Mutating a helical minibinder against a Caldilineae acylphosphatase

The target is an acylphosphatase from Caldilineae. All structures and changes in binding described here come from computation, not measurement.

Target sequence: MSQDATQSPGTSNDARLEARIYGRVQGVGFRYFVLEQAQTLRLTGTVRNVYFPRRMVEVVAEGPRPQLEQFLRALHRGPSMARVEQVDVQWSAARNEFSSFRIV

Starting binder: SRFLRKIAREFARISSKYLERVTRLAERISPRVARRLYRDYDKIQGKYAERIRKLFRKAKSVDARLRRAVYRELRLLARDAERLLRDHRRFIQ

Predicted structure:
């Protein structure tokens, strides 16, 4: 039998994704959608609504790059009632800043 | 404008305070009800943000009338958030 070693060093090479998401993305359950996606993909970070001066959703997420890329594809889709028009993305090395994923 | 930036900060502070309470309540209720709670809170935030945005669009200047109207909207945000939390306590498991 194998392998408790599946708790791999991949987490030590984690990336950081920062996204600003514009469109019909507030009032449609977007933040909860993001939380559920991040939990499924075992990512840490935050999501919040910004209302002023322009409406958008801000996401910061850390974890393995492949999972973050899946997550980014989910952000482009959004929940069914959303209309995501633009996603501005910045990538960097993880700072290991978060212990969980939270709506803030 | 300086006043708009001040109101954006106040809106964020009130919203964050109630979001913390929404989050703590969501941890004590079923996932289905939690999803609804977050959705409804998001709608409350959006409603008052839009009403405040409209006040700034209509205003010709930052005067006492605009200030009173905007702070009234902030109070209503808090009132509706309190009501939402109260209405959902019955779902605690």
């Amino acid at each position: 039998m194998s392998q408790d070693a599946t708790q791999s060093p991949g987490t030590s090479n984690d990336a950081r994704l920062e996204a600003r998401i514009y469109g019909r993305v507030q009032g449609v359950g977007f933040r909860y959608f993001v939380l559920e996606q991040a939990q499924t993909l075992r990512l840490t970070g935050t999501v919040r609504n910004v209302y002023f001066p322009r409406r958008m959703v801000e996401v910061v997420a850390e974890g393995p790059r492949p999972q973050l890329e899946q997550f980014l594809r989910a952000l482009h889709r959004g929940p069914s009632m959303a209309r995501v028009e633009q996603v501005d993305v910045q990538w960097s090395a993880a700072r290991n800043e978060f212990s969980s994923f939270r709506i803030v | 404008s300086r006043f708009l930036r001040k109101i954006a900060r106040e809106f964020a502070r009130i919203s964050s305070k109630y979001l913390e309470r929404v989050t703590r309540l969501a941890e004590r209720i079923s996932p289905r009800v939690a999803r609804r709670l977050y959705r409804d809170y998001d709608k409350i935030q959006g409603k008052y943000a839009e009403r405040i945005r409209k006040l700034f669009r209509k205003a010709k200047s930052v005067d006492a009338r605009l200030r009173r109207a905007v702070y009234r909207e902030l109070r209503l945000l808090a009132r509706d958030a309190e009501r939402l939390l109260r209405d959902h306590r019955r779902f605690i498991q």

The binder starts with two helices against the target. Ala8 and Phe11 of helix 1, with Gln45, Ala49, Ile52 and Arg53 of helix 2, surround a target loop bearing Tyr51 and Phe52. Binder Leu19 meets target Ile103 and Val104, Arg35 and Tyr38 lie against target Tyr32, and Asp42 pairs with target Arg31. Each round mutates the best design so far, called the reference.

1. Phe11Lys + Arg53Ser. Binder Phe11 rests on target Tyr51 and Phe52, while Arg53 hydrogen-bonds to the backbone of target Tyr51 and Pro53. The pair's effect on binding: probable impairment. The variant cannot be placed reliably on the target. Losing both an aromatic surface and a long hydrogen-bond donor may loosen the hold on the loop.

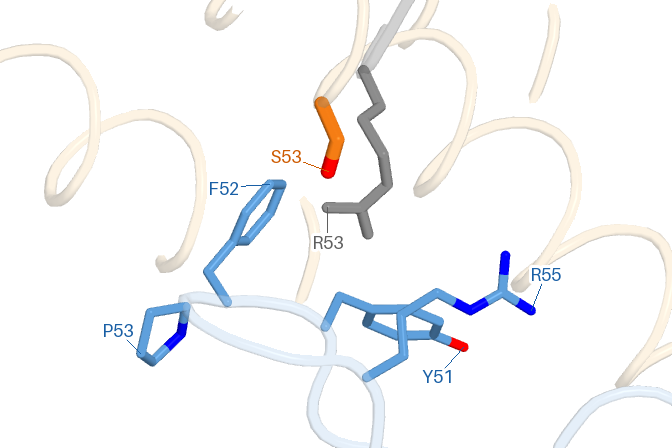
Arg53Ser near target Tyr51, Phe52, Pro53 and Arg55, with the old side chain gray, the new one orange and target residues blue. The close-ups each come from a single predicted structure, whose polar contacts are dashed; some don't hold up in repeat predictions, and the text doesn't count them.

2. Tyr38His + Ile52Leu. Binder Tyr38 lies against target Tyr32 and Ile103, and Ile52 against target Phe52. Should the binder carry both, its predicted affinity rises sharply, so this becomes the reference. The binder shifts: His38 has no lasting contact, Arg35 leaves target Tyr32 and Glu36, and Leu19 leaves target Ile103. Leu52 keeps target Phe52, now joined by binder Leu4 and Ile7. Better enclosure of that ring may explain the gain, though neither mutation can be credited alone.

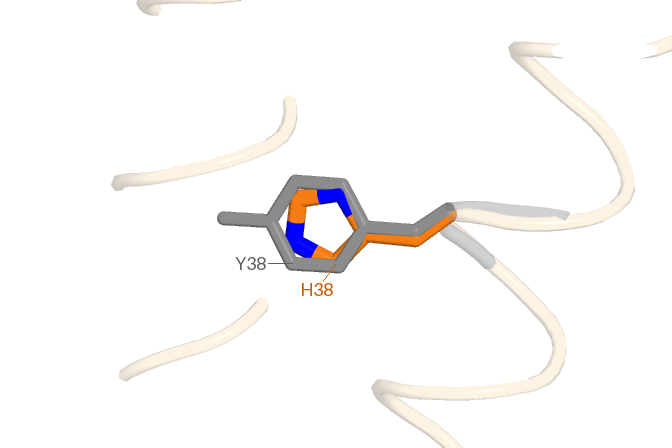
Tyr38His, with the old binder laid onto the new pose and no target residue near enough to draw.

3. Ala8Leu enlarges a binder side chain that sits against target Phe52. The predicted call: much worse. Leu8 still touches the ring, but the binder moves, Ile7 and Phe11 lose that contact, and Asp42 loses its hydrogen bond to target Tyr51. Leucine probably takes up room the ring needs to settle among its other neighbours.

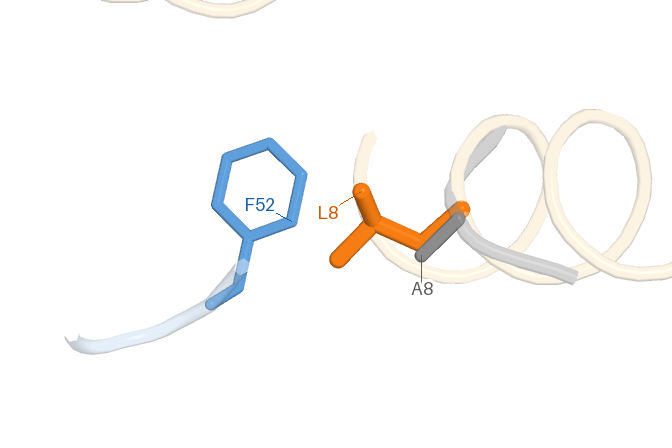
Ala8Leu beside target Phe52, with the old binder laid onto the new pose.

4. Ala8Gly + Phe11Tyr. Both binder residues contact target Phe52, and Phe11 also meets Tyr51. Relative to the reference, the pair is predicted to weaken the association. Tyr11 keeps both partners, but Gly8 only grazes target Phe52 and Pro53. Glycine is the likelier culprit, since it removes a packing methyl group and tends to destabilize helices.

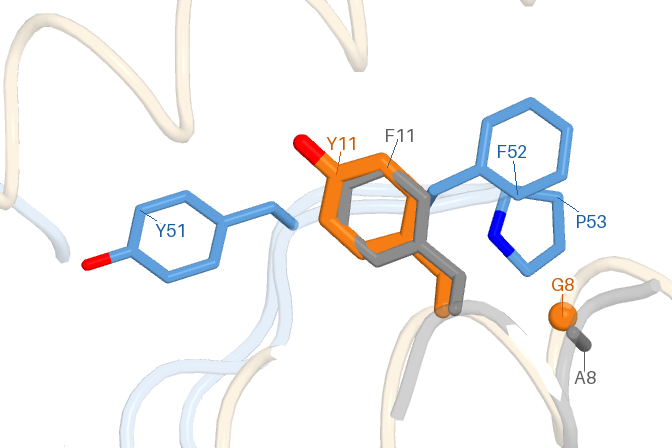
Phe11Tyr and Ala8Gly with target Tyr51, Phe52 and Pro53.

5. Arg53Trp. Binder Arg53 lies along target Phe52 and Pro53 and hydrogen-bonds to the loop backbone, despite the like charge of target Arg55 nearby. Tryptophan's effect on binding: probable impairment. Trp53 keeps the bond to target Tyr51 but not to Pro53, and the binder shifts, parting Ile7 from target Phe52 and Asp42 from Tyr51. Arginine's reach and multiple donors seem to outweigh the charge repulsion.

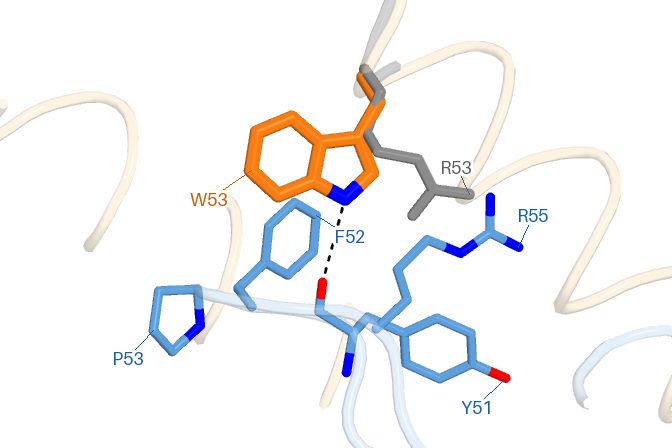
Arg53Trp with target Tyr51, Phe52, Pro53 and Arg55, the old binder laid onto the new pose.

6. Ile7Ala + Ala8Thr. Both binder residues border target Phe52. With these mutations, affinity is expected to fall. Thr8 still touches the ring, but Ala7 does not, and in the shifted pose Leu4 loses it too. Shortening one side chain while branching its neighbour plausibly distorts the pocket.

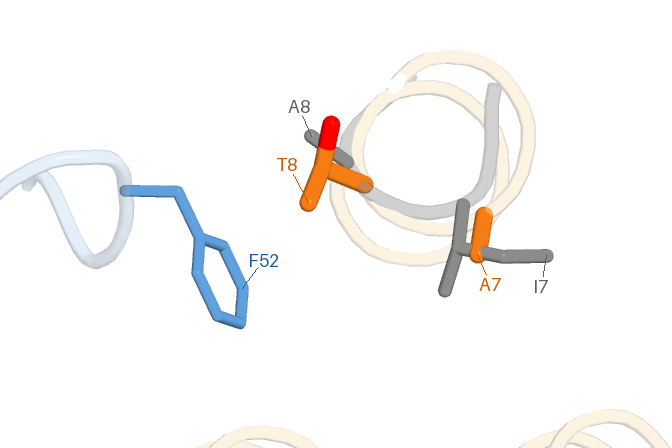
Ala8Thr and Ile7Ala around target Phe52, with the old binder laid onto the new pose.

7. Gly46Glu + Arg53Tyr. Binder Gly46 only brushes target Tyr51 and Arg55, while Arg53 bonds to the loop backbone. The computed call: much worse. The binder shifts, and salt bridges form from Glu46 to target Arg55 and from Asp42 to target Arg31. However, Tyr53 keeps only the backbone bond to target Pro53, and Ile7 leaves target Phe52. The added charge pairs apparently cannot repay a poorer fit around the loop.

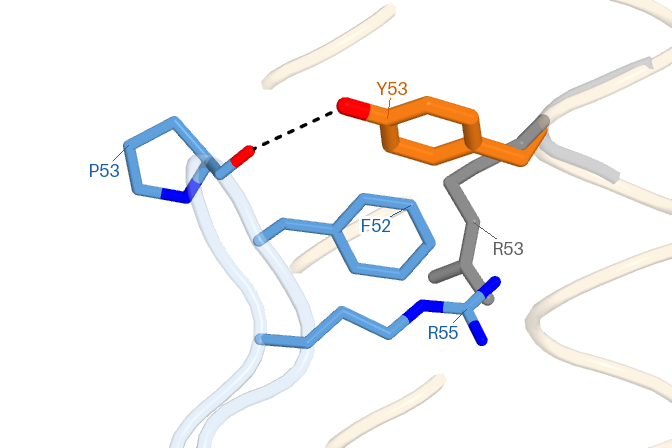
Arg53Tyr with target Phe52, Pro53 and Arg55, the old binder laid onto the new pose.

8. Leu52Ala + Phe56Leu. In the reference, both binder residues press on target Phe52. Together the mutations are predicted to weaken the association greatly. Leu56 still reaches the ring, but Ala52 hardly does. The pose changes, taking Phe11 off target Tyr51 and Arg53 off target Pro53. Two smaller side chains probably leave the pocket underfilled.

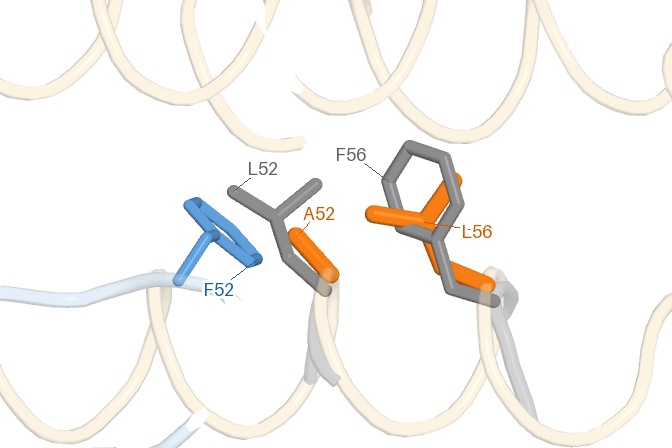
Phe56Leu and Leu52Ala around target Phe52, with the old binder laid onto the new pose.

9. Asp42Asn + Phe56Lys. Binder Asp42 hydrogen-bonds to target Tyr51, and Phe56 contacts target Phe52. Their effect on binding: probable severe impairment. No trustworthy pose emerges. Asparagine is a weaker acceptor than aspartate, and lysine brings charge to a nonpolar pocket, so either could be responsible.

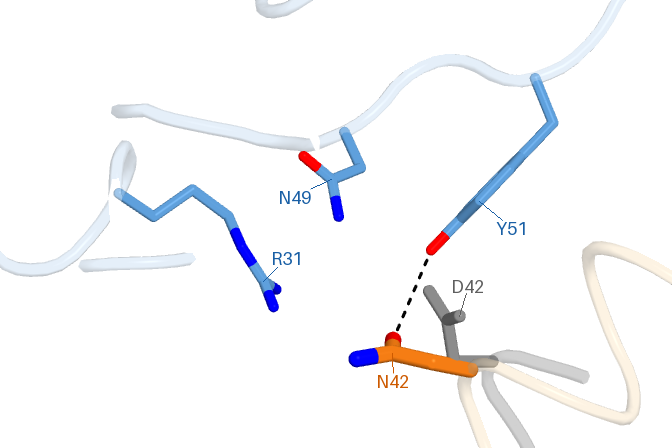
Asp42Asn near target Arg31, Asn49 and Tyr51.

10. Leu19Phe. Binder Leu19 now makes only glancing contact with target Val104. Should the binder carry phenylalanine here, its modelled affinity rises, and the mutation joins the reference. Phe19 covers both Ile103 and Val104 at the target's C-terminus, although Arg53 loses its packing against target Pro53. The larger ring likely spans a gap to this hydrophobic patch without moving the binder.

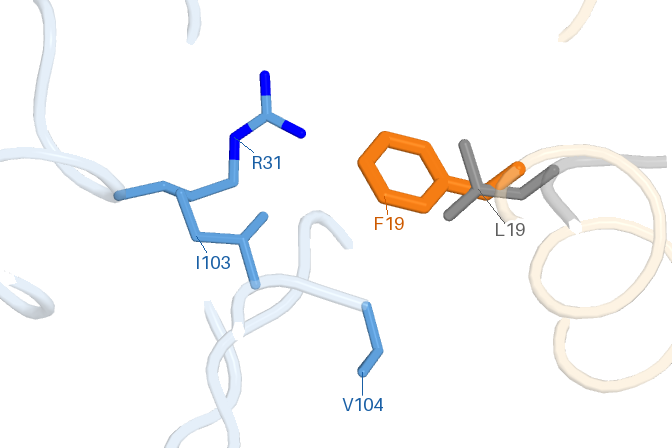
Leu19Phe with target Arg31, Ile103 and Val104.

11. Ser15Asn + Gln45Met. Binder Ser15 has no persistent partner, while Gln45 lies against target Tyr51. The predicted call: better, and both are carried forward. Asn15 hydrogen-bonds to the backbone of target Asn49, and both new side chains contact Tyr51. Asparagine's extra reach and methionine's nonpolar surface could each help, but their shares are unknown.

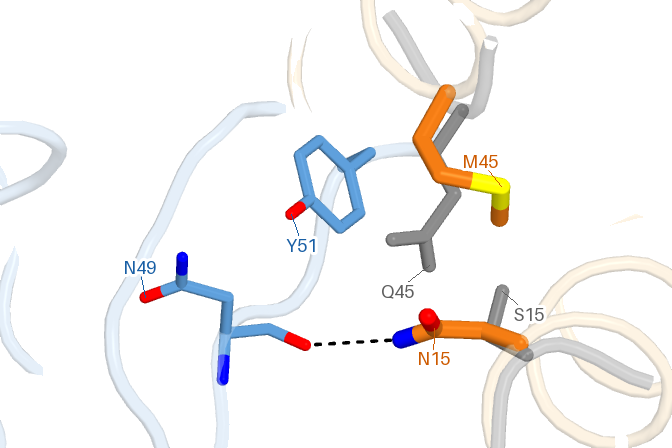
Gln45Met and Ser15Asn with target Asn49 and Tyr51.

12. Leu52Met alters a binder residue that lines the pocket for target Phe52. Relative to the reference, it is predicted to leave the association about the same, so leucine stays. Met52 makes the same contact, suggesting that a flexible hydrophobic side chain of similar size serves equally well.

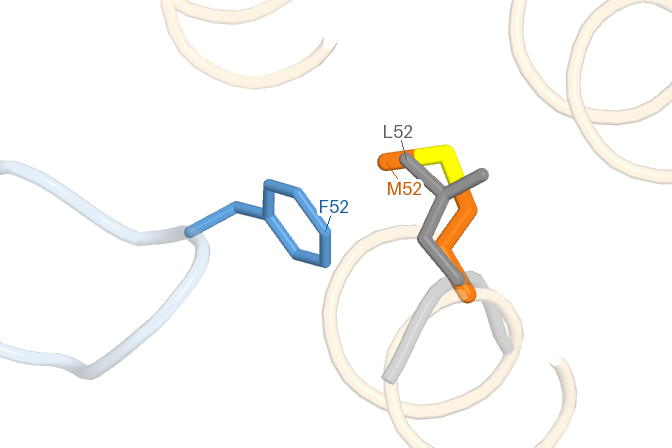
Leu52Met beside target Phe52.

13. Leu4Gln + Phe19Ile. Binder Leu4 touches target Phe52, and Phe19 spans target Ile103 and Val104. The pair's effect on binding: probable severe impairment. Gln4 remains against the ring, while Ile19 reaches only Val104. Like leucine, isoleucine seems too short here, and a polar amide beside target Phe52 may add to the cost.

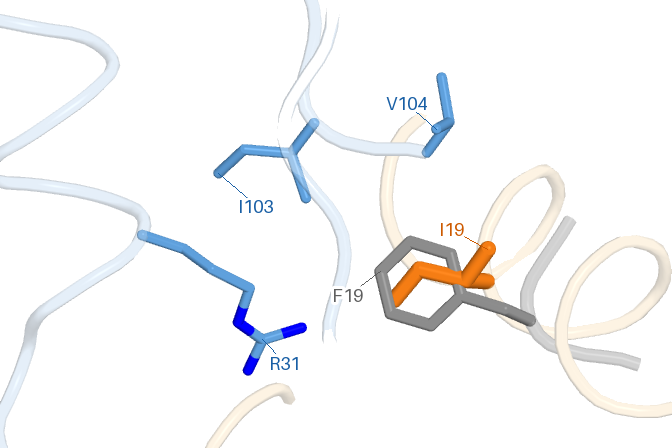
Phe19Ile with target Arg31, Ile103 and Val104.

14. Gly46Ser + Leu76Asp. Binder Gly46 skims target Tyr51 and Arg55, and Leu76, in helix 3, has no regular target contact. With both mutations, predicted affinity holds roughly steady, and neither is kept. Ser46 hydrogen-bonds to target Arg55, while Asp76 stays out of the interface. A bond at the edge may gain little because water competes for it, though the two mutations could also offset each other.

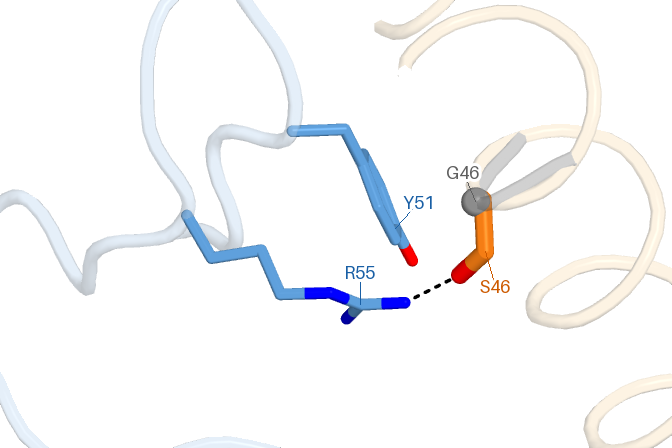
Gly46Ser with target Tyr51 and Arg55.

15. Phe11Tyr now comes alone, on the binder ring that contacts target Tyr51 and Phe52. The computed call: no real difference, so phenylalanine stays. Tyr11 retains both contacts, and its hydroxyl appears tolerated. This points to Ala8Gly as the problem in round 4, although the reference has changed since then.

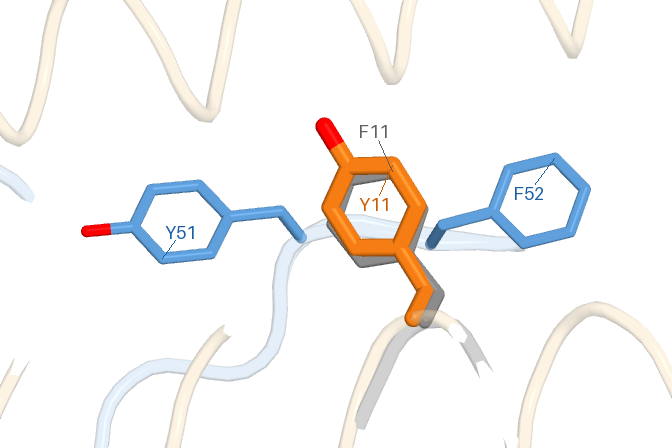
Phe11Tyr with target Tyr51 and Phe52.

16. Met45Trp + Ala49Ile. These binder residues, one helical turn apart, both rest on target Tyr51. Relative to the reference, the pair is predicted to weaken the association drastically. There is no dependable pose to inspect, but two bulkier side chains may simply leave the tyrosine no room.

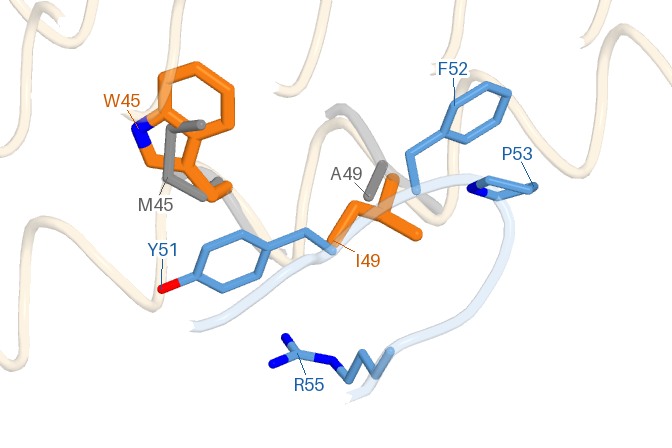
Ala49Ile and Met45Trp with target Tyr51, Phe52, Pro53 and Arg55, the variant laid onto the earlier design's pose.

17. Leu4Phe + Ala49Ser. Binder Leu4 contacts target Phe52, and Ala49 target Tyr51. Their effect on binding: probable impairment. Phe4 also reaches target Pro53, Ser49 bonds to the backbone of target Tyr51, and binder Glu20 and Asp42 form salt bridges with target Arg102 and Arg55, respectively. Binder Ile7 loses target Phe52, but otherwise the contacts do not explain the decline.

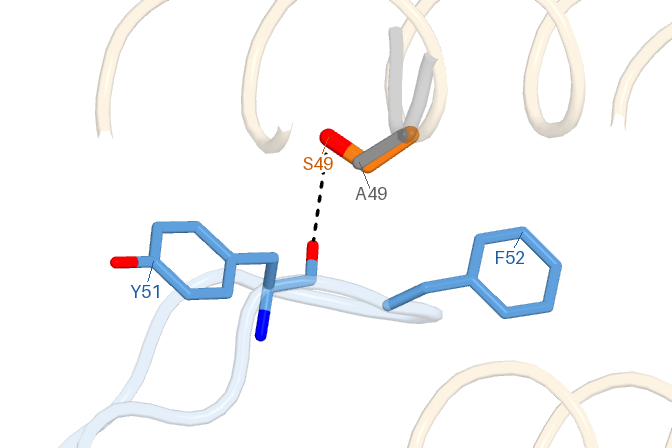
Ala49Ser with target Tyr51 and Phe52.

The best design overall is the reference from round 11, carrying Ser15Asn + Leu19Phe + Tyr38His + Gln45Met + Ile52Leu. It is predicted to bind far better than the start, with a confidently modelled interface.

Final binder: SRFLRKIAREFARINSKYFERVTRLAERISPRVARRLHRDYDKIMGKYAERLRKLFRKAKSVDARLRRAVYRELRLLARDAERLLRDHRRFIQ

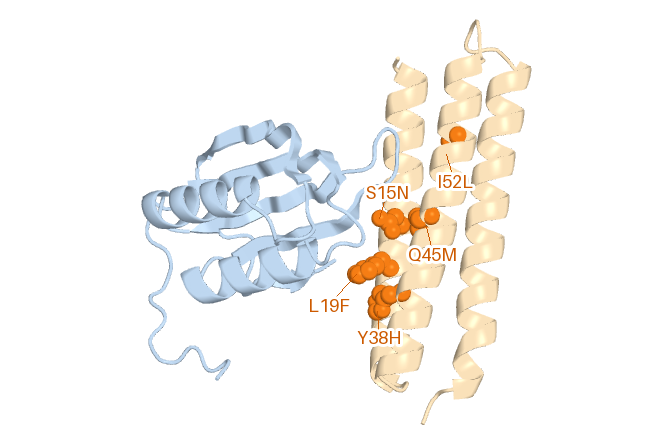
The final complex, with the target pale blue, the binder pale orange and side chains that differ from the start as orange spheres.

The predictions favor a binder that closely encloses the target's Tyr51 and Phe52. Around Phe52, they prefer hydrophobic binder residues: Leu4, Ile7, leucine or methionine at 52, Phe56, and a small alanine at 8. Binder position 11 bridges both rings and accepts phenylalanine or tyrosine. Beside target Tyr51, the favored design places binder Met45 and a compact Ala49, with Asp42 accepting a hydrogen bond. Binder Asn15 and Arg53 provide donors long enough to reach the target backbone, and the large ring of Phe19 covers target Ile103 and Val104.

The same predictions argue against crowding binder positions 8, 45 and 49, shrinking the pocket lining or putting lysine in it, replacing Arg53, and shortening Phe19. Much of this rests on paired mutations, so individual preferences remain tentative. Extra salt bridges at the rim bring no predicted rescue when packing around the target loop is disturbed.